Q: The binder covers a patch made mostly of strands on a Corynebacterium glucose-6-phosphate 1-epimerase. It is a nanobody, and both chains are numbered sequentially.

Target: MLKNRNLTIHANGAHVTSAETPLGDLFYVSSTSDFGEGAAIRGGVPIIAPWFAQFLGDQQHGWARRRRWEVAKTDVGFSGEYAEDGISLRLDVGELGNSLRFRLSATNTTDESRRVQLAYHPYFAVSDVEDVHLEGLGALRGVDRDSGAEITLPEEVTFDGLVDQIVSGAPEVRIVDEKRVITVSSRGADSTVIWNPGERKADGMPDIGPREWNTFVCVEPALLGSDQKGTLLTPGEVNTLEMIVRVEAR

Starting binder: DVQLVESGGGLVQPGGSLRLSCAASGFTVNDYTLGWFRQAPGKEREFIGAIDWFFGIPYYAISERGRFTISRDNSKNTLYLQMNSLRPEDTAVYYCAAVKWLSGGRIKPEEVDYWGQGTLVTVSS

Modelled complex:
Amino acid sequence: MLKNRNLTIHANGAHVTSAETPLGDLFYVSSTSDFGEGAAIRGGVPIIAPWFAQFLGDQQHGWARRRRWEVAKTDVGFSGEYAEDGISLRLDVGELGNSLRFRLSATNTTDESRRVQLAYHPYFAVSDVEDVHLEGLGALRGVDRDSGAEITLPEEVTFDGLVDQIVSGAPEVRIVDEKRVITVSSRGADSTVIWNPGERKADGMPDIGPREWNTFVCVEPALLGSDQKGTLLTPGEVNTLEMIVRVEAR
Amino acid sequence: DVQLVESGGGLVQPGGSLRLSCAASGFTVNDYTLGWFRQAPGKEREFIGAIDWFFGIPYYAISERGRFTISRDNSKNTLYLQMNSLRPEDTAVYYCAAVKWLSGGRIKPEEVDYWGQGTLVTVSS
């Protein structure tokens, strides 16, 4: 792993696991996570490419998070690169004032058009997920992935049990916690995924540490494409997904 | 006040080179992608390329043949466009543009938050 400024990154998946701030670390990382090559680290900011979930492929959340990237320090943080199957990925991560900025790009290096999806899967550390709420998603439409039901998001999103929702739209989202507010903004996203496993589902997930399920929430900027079928990427074309995270005292 | 001020335009012969500058002031440039457009007479504004200011990463319109280079001087808040092997078809008004957040690989004119006044480049023998 590499450390630069307040950031820690692992070459496995170009995976940021820590961003220290005066108001605490931004990210949860499971005490039982596997950090070995080929493993999906549970926590931090997984890079999801070239598909989300199993929408365009068999492996959950694509292959990017399970590969060793070429990672280097930069003046503001880190850069990472990895290429496979005609898709070239680049991640840049940096600190800007009180903001943490991610920029992920995917380039089609083949001579044929491809469909791709990009997402971040950040595990934001919170005091207790049952005592936080999200602001900014009100009136947007979405899908509950557990039931398959169409939903309309309330002005304040709260957490009681499993929440796994894909929201159509990617406005700025505020995670309102006890002592701090984390603000998640994005560019290039068309969807926001909201996830917390709840206690019962977490009991069946050995890579989430005991009694840790309620210490995080995922608010995930994603570029999923129309009907979640991916965005068409012609030869040489680049898709870019940016995420900006700010934190302030409450 | 936000300002983008281009300079460096002028008359140049075919095959020549020219470097354009765009001095930025009145805003936090690190929050922006800054780029270059050009507009030939009777045509729409054409995206040339841009640089993500914070990361310092340039990128270019697919139609470019590698004759143009975009760079920045962070200490002077100045964007540059180095143009080499100029042709008469490069004759245009060149505009500096700033957009707070970039979507995709190409900046569309309607996405631009701030425009410069433009600087004329004439390529003629």
């Amino acid at each position: 792993m590499l450390k630069n400024r307040n950031l820690t990154i692992h070459a496995n998946g170009a995976h940021v696991t820590s961003a220290e701030t005066p108001l605490g670390d931004l990210f949860y990382v499971s005490s039982t996570s596997d950090f070995g090559e080929g493993a999906a680290i549970r926590g931090g900011v997984p890079i999801i490419a070239p598909w989300f979930a199993q929408f365009l492929g068999d492996q959950q959340h694509g292959w990017a998070r399970r590969r060793r990237w070429e990672v280097a320090k930069t003046d503001v943080g880190f850069s990472g690169e990895y290429a496979e199957d005609g898709i070239s990925l680049r991640l840049d991560v940096g600190e800007l004032g009180n903001s943490l900025r991610f920029r992920l790009s995917a380039t089609n290096t083949t001579d044929e058009s491809r469909r791709v999806q990009l997402a971040y899967h950040p595990y934001f550390a919170v005091s207790d997920v049952e005592d936080v709420h999200l602001e900014g998603l009100g009136a947007l439409r979405g899908v509950d992935r557990d039931s398959g039901a169409e939903i309309t998001l309330p002005e304040e999103v709260t957490f009681d049990g499993l929440v796994d929702q894909i929201v159509s739209g990617a406005p700025e989202v505020r995670i309102v916690d006890e002592k701090r507010v984390i603000t998640v903004s994005s560019r290039g996203a068309d969807s926001t995924v909201i996830w917390n496993p709840g206690e019962r589902k977490a009991d069946g997930m050995p890579d989430i540490g005991p009694r840790e399920w309620n210490t995080f929430v995922c608010v995930e900027p994603a570029l999923l494409g129309s009907d979640q079928k991916g965005t068409l990427l012609t030869p040489g074309e680049v898709n870019t997904l940016e995420m900006i995270v700010r934190v302030e005292a409450r | 006040d936000v300002q983008l001020v281009e300079s460096g335009g002028g008359l140049v012969q075919p095959g020549g080179s020219l470097r354009l500058s765009c001095a930025a002031s009145g805003f936090t440039v690190n929050d922006y992608t800054l780029g270059w457009f050009r507009q030939a007479p009777g045509k729409e504004r054409e995206f040339i390329g841009a640089i993500d200011w914070f990361f310092g990463i340039p990128y270019y319109a697919i139609s470019e043949r590698g004759r143009f280079t975009i760079s920045r001087d962070n200490s002077k808040n100045t964007l540059y466009l180095q143009m080499n092997s100029l042709r008469p078809e490069d004759t245009a008004v060149y505009y500096c543009a700033a957009v707070k957040w970039l979507s995709g690989g190409r900046i569309k004119p309607e996405e631009v938050d701030y425009w410069g006044q433009g600087t004329l480049v004439t390529v003629s023998s």

What does this surface offer?

A: Charged target residues, including Arg101, Arg103 and Arg187, lie among nonpolar ones such as Val93 and Leu96. All structures and outcomes here are computed, so experiments might show otherwise.

Q: Binder Ser103, in CDR3, grazes target Arg187. How does affinity compare with S103D?

A: Predicted affinity is higher, making this the working design. Aspartate still only grazes the arginine, but their opposite charges may help.

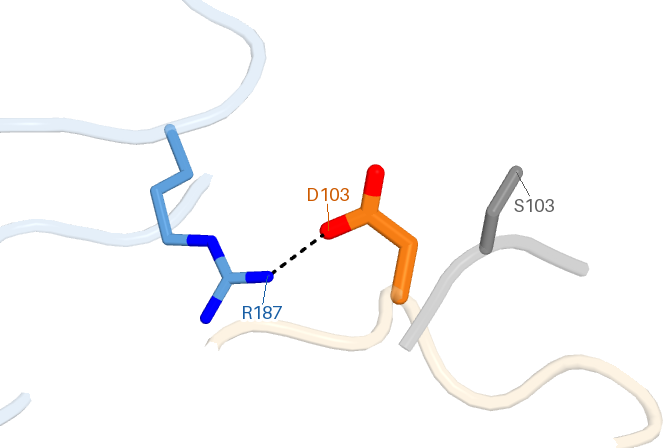
S103D near target Arg187, with the old side chain gray, the new orange and target residues blue. In every panel, a dashed line is a polar contact in that particular model; the text counts only contacts that most of the models share.

Q: Binder Ile57 brushes target Arg90 and Asp92, while binder Trp101 meets target Arg101 and Arg187, hydrogen-bonding to the latter through its backbone. Could I57V with W101F cost some grip?

A: Yes, the modelled grip loosens. Valine makes no lasting contact, and phenylalanine keeps only the packing against Arg187. Either loss could matter.

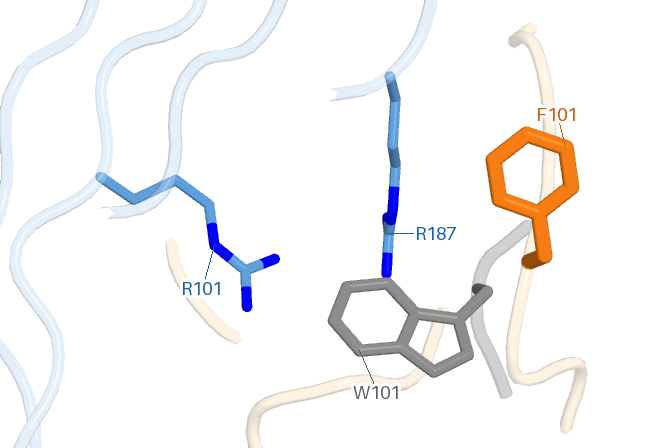
W101F beside target Arg101 and Arg187.

Q: In CDR2, Trp53 skims target Leu96, Phe54 lies against target Gly94, Glu95, Leu96, Ser99 and Arg101, and Ile57 has its light contacts. Do W53S, F54V and I57P weaken or strengthen binding?

A: They greatly weaken predicted binding, and the binder cannot be placed reliably. Losing aromatic packing is plausible, though proline might also distort the backbone.

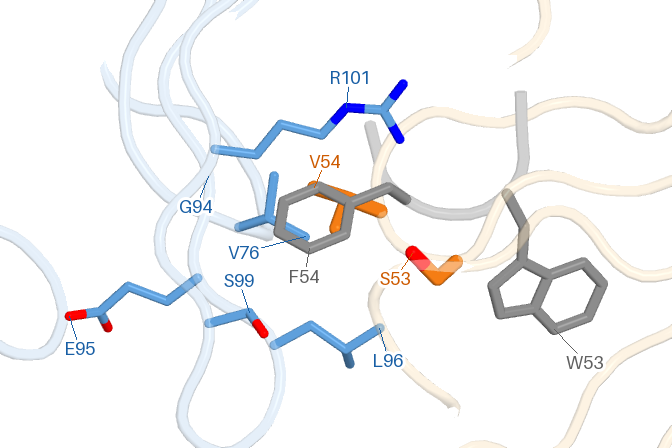
F54V and W53S near target Gly94, Glu95, Leu96 and Arg101.

Q: Binder Leu34 makes no stable target contact, and Ile57 brushes target Arg90 and Asp92. How does a version with L34I and I57V compare?

A: Its computed affinity is lower. Neither new residue holds a target contact. Shortening Ile57 may matter, but so may an internal effect of L34I.

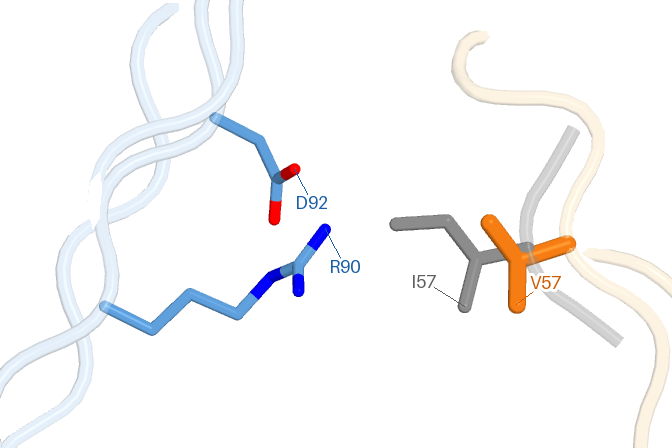
I57V near target Arg90 and Asp92.

Q: Binder Phe55, in CDR2, rests against target Asp92, Val93, Arg101 and Arg103. Could F55G loosen the grip?

A: Yes, the predicted grip loosens sharply, leaving no dependable pose. Glycine has no side chain to replace the ring's packing, which probably anchors this loop.

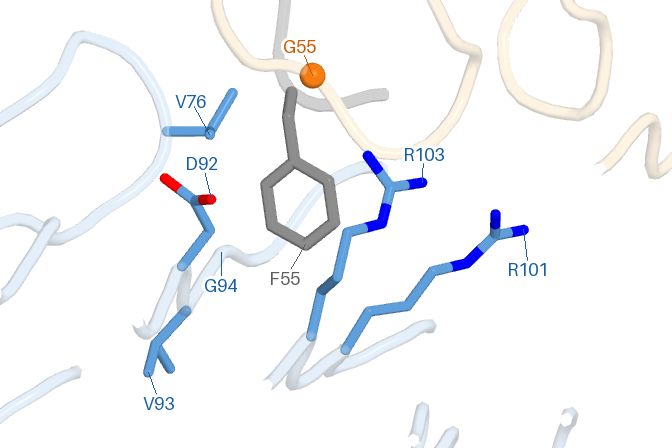
F55G overlaid on the earlier pose, with target Asp92, Val93, Arg101 and Arg103.

Q: Does F55Q, replacing that same ring, weaken or strengthen binding?

A: Modelled binding is far weaker, again without a trustworthy placement. A flexible polar side chain apparently cannot stand in for a flat nonpolar face.

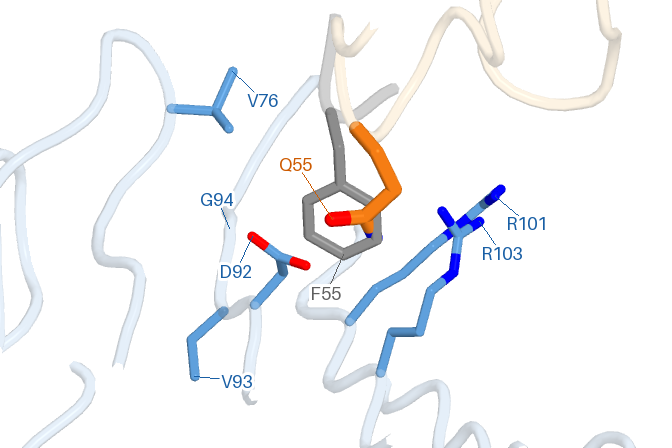
F55Q overlaid on the earlier pose, with target Asp92, Val93, Arg101 and Arg103.

Q: In CDR3, Asp103 grazes target Arg187 and Gly105 has no regular partner. Imagine D103P with G105D: how does affinity compare?

A: It is predicted to rise, and both join the working design. The pose shifts: Pro103 forms a backbone-to-backbone hydrogen bond with target Thr240, and Asp105 leans on target Val238. Binder Asn30 and Asp31 gain backbone hydrogen bonds, while some other contacts disappear. Proline may steady the loop, though credit cannot be divided.

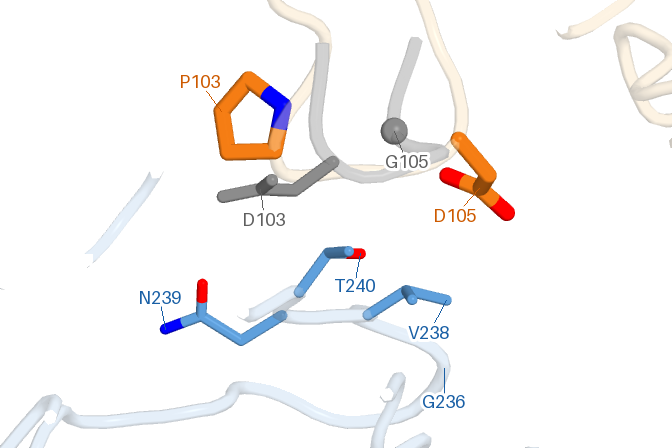
D103P and G105D beside target Val238 and Thr240.

Q: Binder Asn30 contacts target Leu96 and Arg101, binder Asp52 forms a salt bridge with target Arg103, and Pro103 bonds to target Thr240. Could N30S, D52S and P103G cost grip?

A: Yes, a large loss is expected, and no clear pose emerges. Removing the salt bridge and making CDR3 more flexible could both contribute.

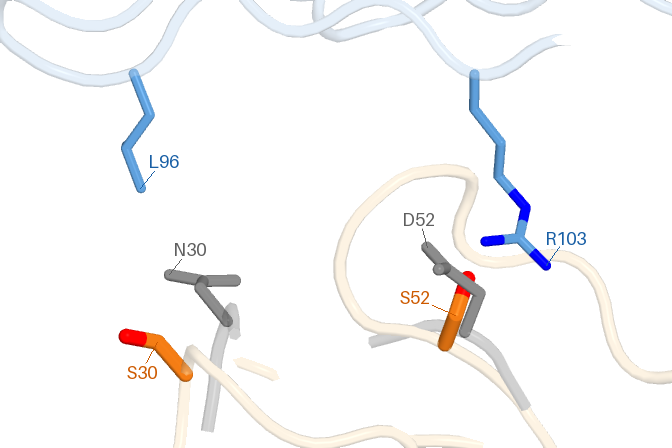
N30S and D52S overlaid on the earlier pose, near target Leu96 and Arg103.

Q: Binder Thr28 and Pro58 lack steady target contacts, while Trp101 now covers target Arg187, Gly188, Thr240 and Glu242. Do T28I, P58E and W101F weaken or strengthen binding?

A: They strengthen predicted binding, and all are carried forward. Phe101 keeps those partners, while Ile28 and Glu58 find none. Binder Lys100 gains packing against target Arg187 despite their like charges, and binder Asn30 loses its packing on target Leu96. These contacts do not readily explain the gain.

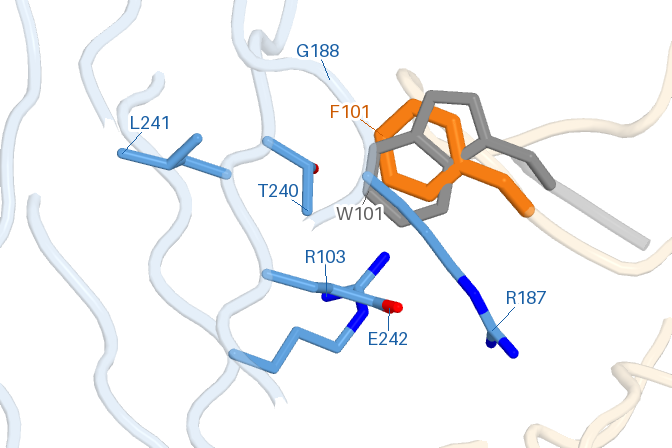
W101F among target Arg187, Gly188, Thr240 and Glu242.

Q: Binder Ile57 now rests on target Asp92, Phe101 covers that Arg187 patch, and Pro103 bonds to target Thr240. How would affinity compare after I57V, F101L and P103R?

A: Computed affinity is far lower. Val57 touches only lightly, Leu101 misses target Gly188, and the new arginine lacks proline's hydrogen bonding. Looser packing and a less settled CDR3 may be responsible.

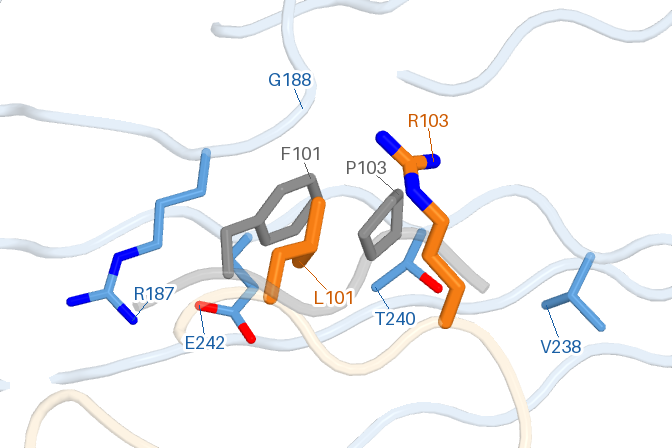
F101L and P103R near target Arg187, Gly188, Val238 and Thr240.

Q: Binder Phe55 sits against target Asp92, Val93 and Arg101 through Arg103. Binder Gly104 skims target Arg103, Val238 and Thr240, and Asp105 leans on that valine. Could F55W, G104R and D105V cost grip?

A: Yes, the modelled grip loosens greatly. Trp55 and Val105 still pack, and Arg104 even forms a salt bridge with target Glu237, but binder Leu102 and Pro103 lose some backbone hydrogen bonding. Added bulk may displace the loops.

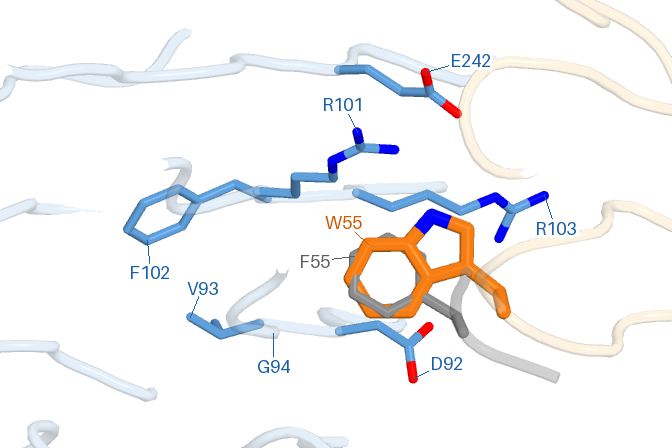
F55W among target Asp92, Val93, Gly94, Arg101 and Arg103.

Q: Binder Leu102 hydrogen-bonds through its backbone to target Arg103. Does L102Y weaken or strengthen binding?

A: It weakens predicted binding. That bond survives, but binder Pro103 loses its backbone pairing with target Thr240, and binder Asp105 leaves target Val238. The larger ring perhaps nudges CDR3 aside.

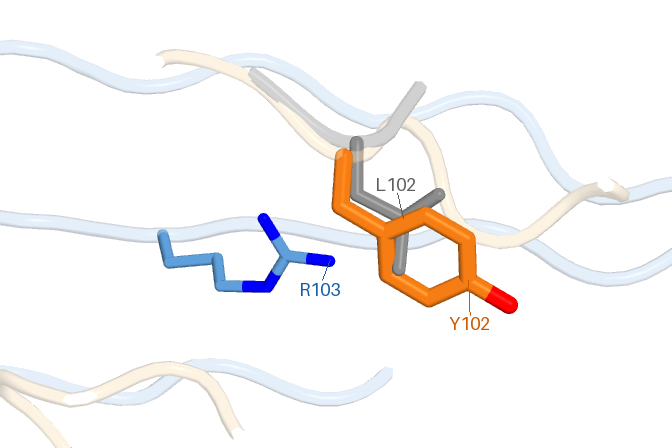
L102Y beside target Arg103.

Q: Binder Asp31 forms a salt bridge with target Arg101, which binder Phe54 and Phe55 also touch. How does a version with D31W, F54K and F55R compare?

A: Expected affinity is much lower, with no reliable pose. This round removes an acid and both phenyl rings while adding positive charges that the target's arginines probably repel.

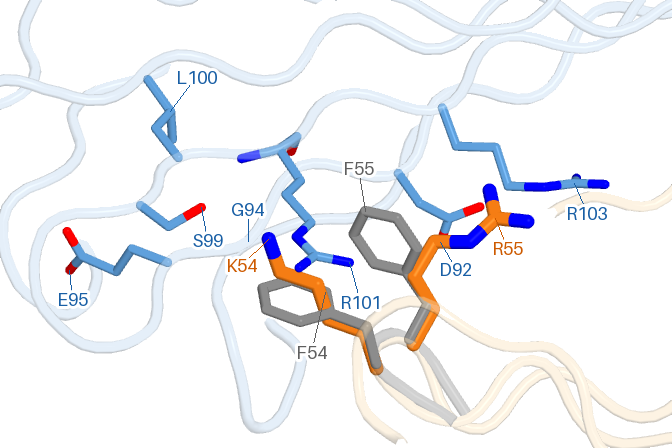
F54K and F55R overlaid on the earlier pose, near target Asp92, Glu95, Arg101 and Arg103.

Q: Binder Phe55 and Leu102 both contact target Arg103, by ring and backbone respectively. Could F55H with L102R cost grip?

A: Yes, the predicted grip is far looser, and the placement is uncertain. Histidine may be too small and polar, and arginine may face repulsion, but their effects are not separated.

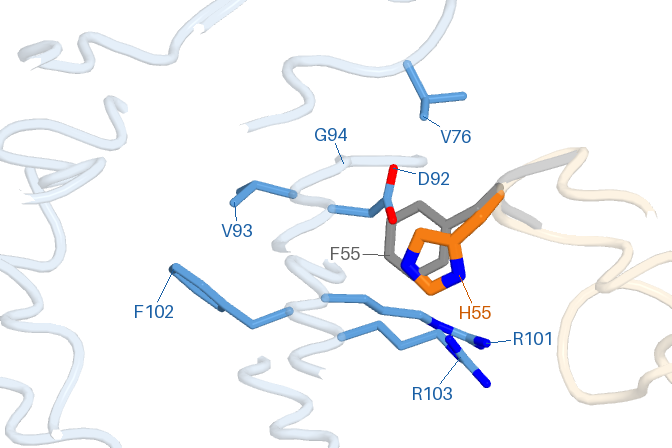
F55H overlaid on the earlier pose, with target Asp92, Val93, Arg101 and Arg103.

Q: Which variant ranks highest overall?

A: The one carrying T28I, P58E, W101F, S103P and G105D. It is predicted to bind far better than the start, with a confidently modelled interface.

Its sequence: DVQLVESGGGLVQPGGSLRLSCAASGFIVNDYTLGWFRQAPGKEREFIGAIDWFFGIEYYAISERGRFTISRDNSKNTLYLQMNSLRPEDTAVYYCAAVKFLPGDRIKPEEVDYWGQGTLVTVSS

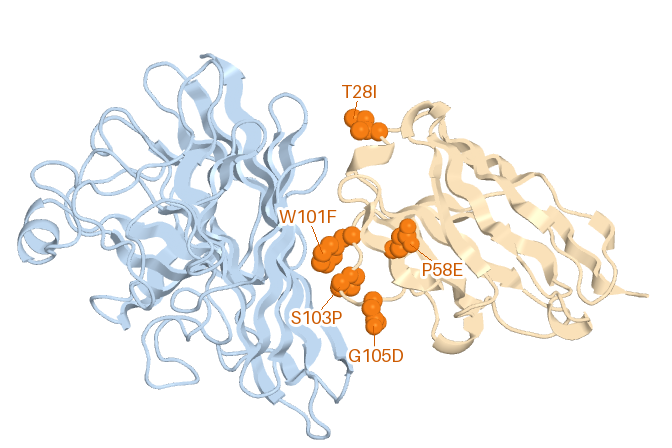
The whole complex, with the target pale blue, the binder pale orange and side chains differing from the start as orange spheres.

Q: What does this target want from a binder?

A: In CDR2, the predictions favor phenylalanine at 55, lying against target Val93, Arg101 and Arg103. Phe54 and Ile57 also look preferable, as do Asn30 and acidic Asp31 facing target Arg101, though that evidence comes from combined substitutions.

In CDR3, they favor an aromatic residue at 101 over target Arg187, leucine at 102, and Pro103 with Asp105 along target Thr240 and Val238. They disfavor small or polar replacements for Phe55, added positive charge near the target's arginines, and bulk that disturbs CDR3's backbone hydrogen bonds.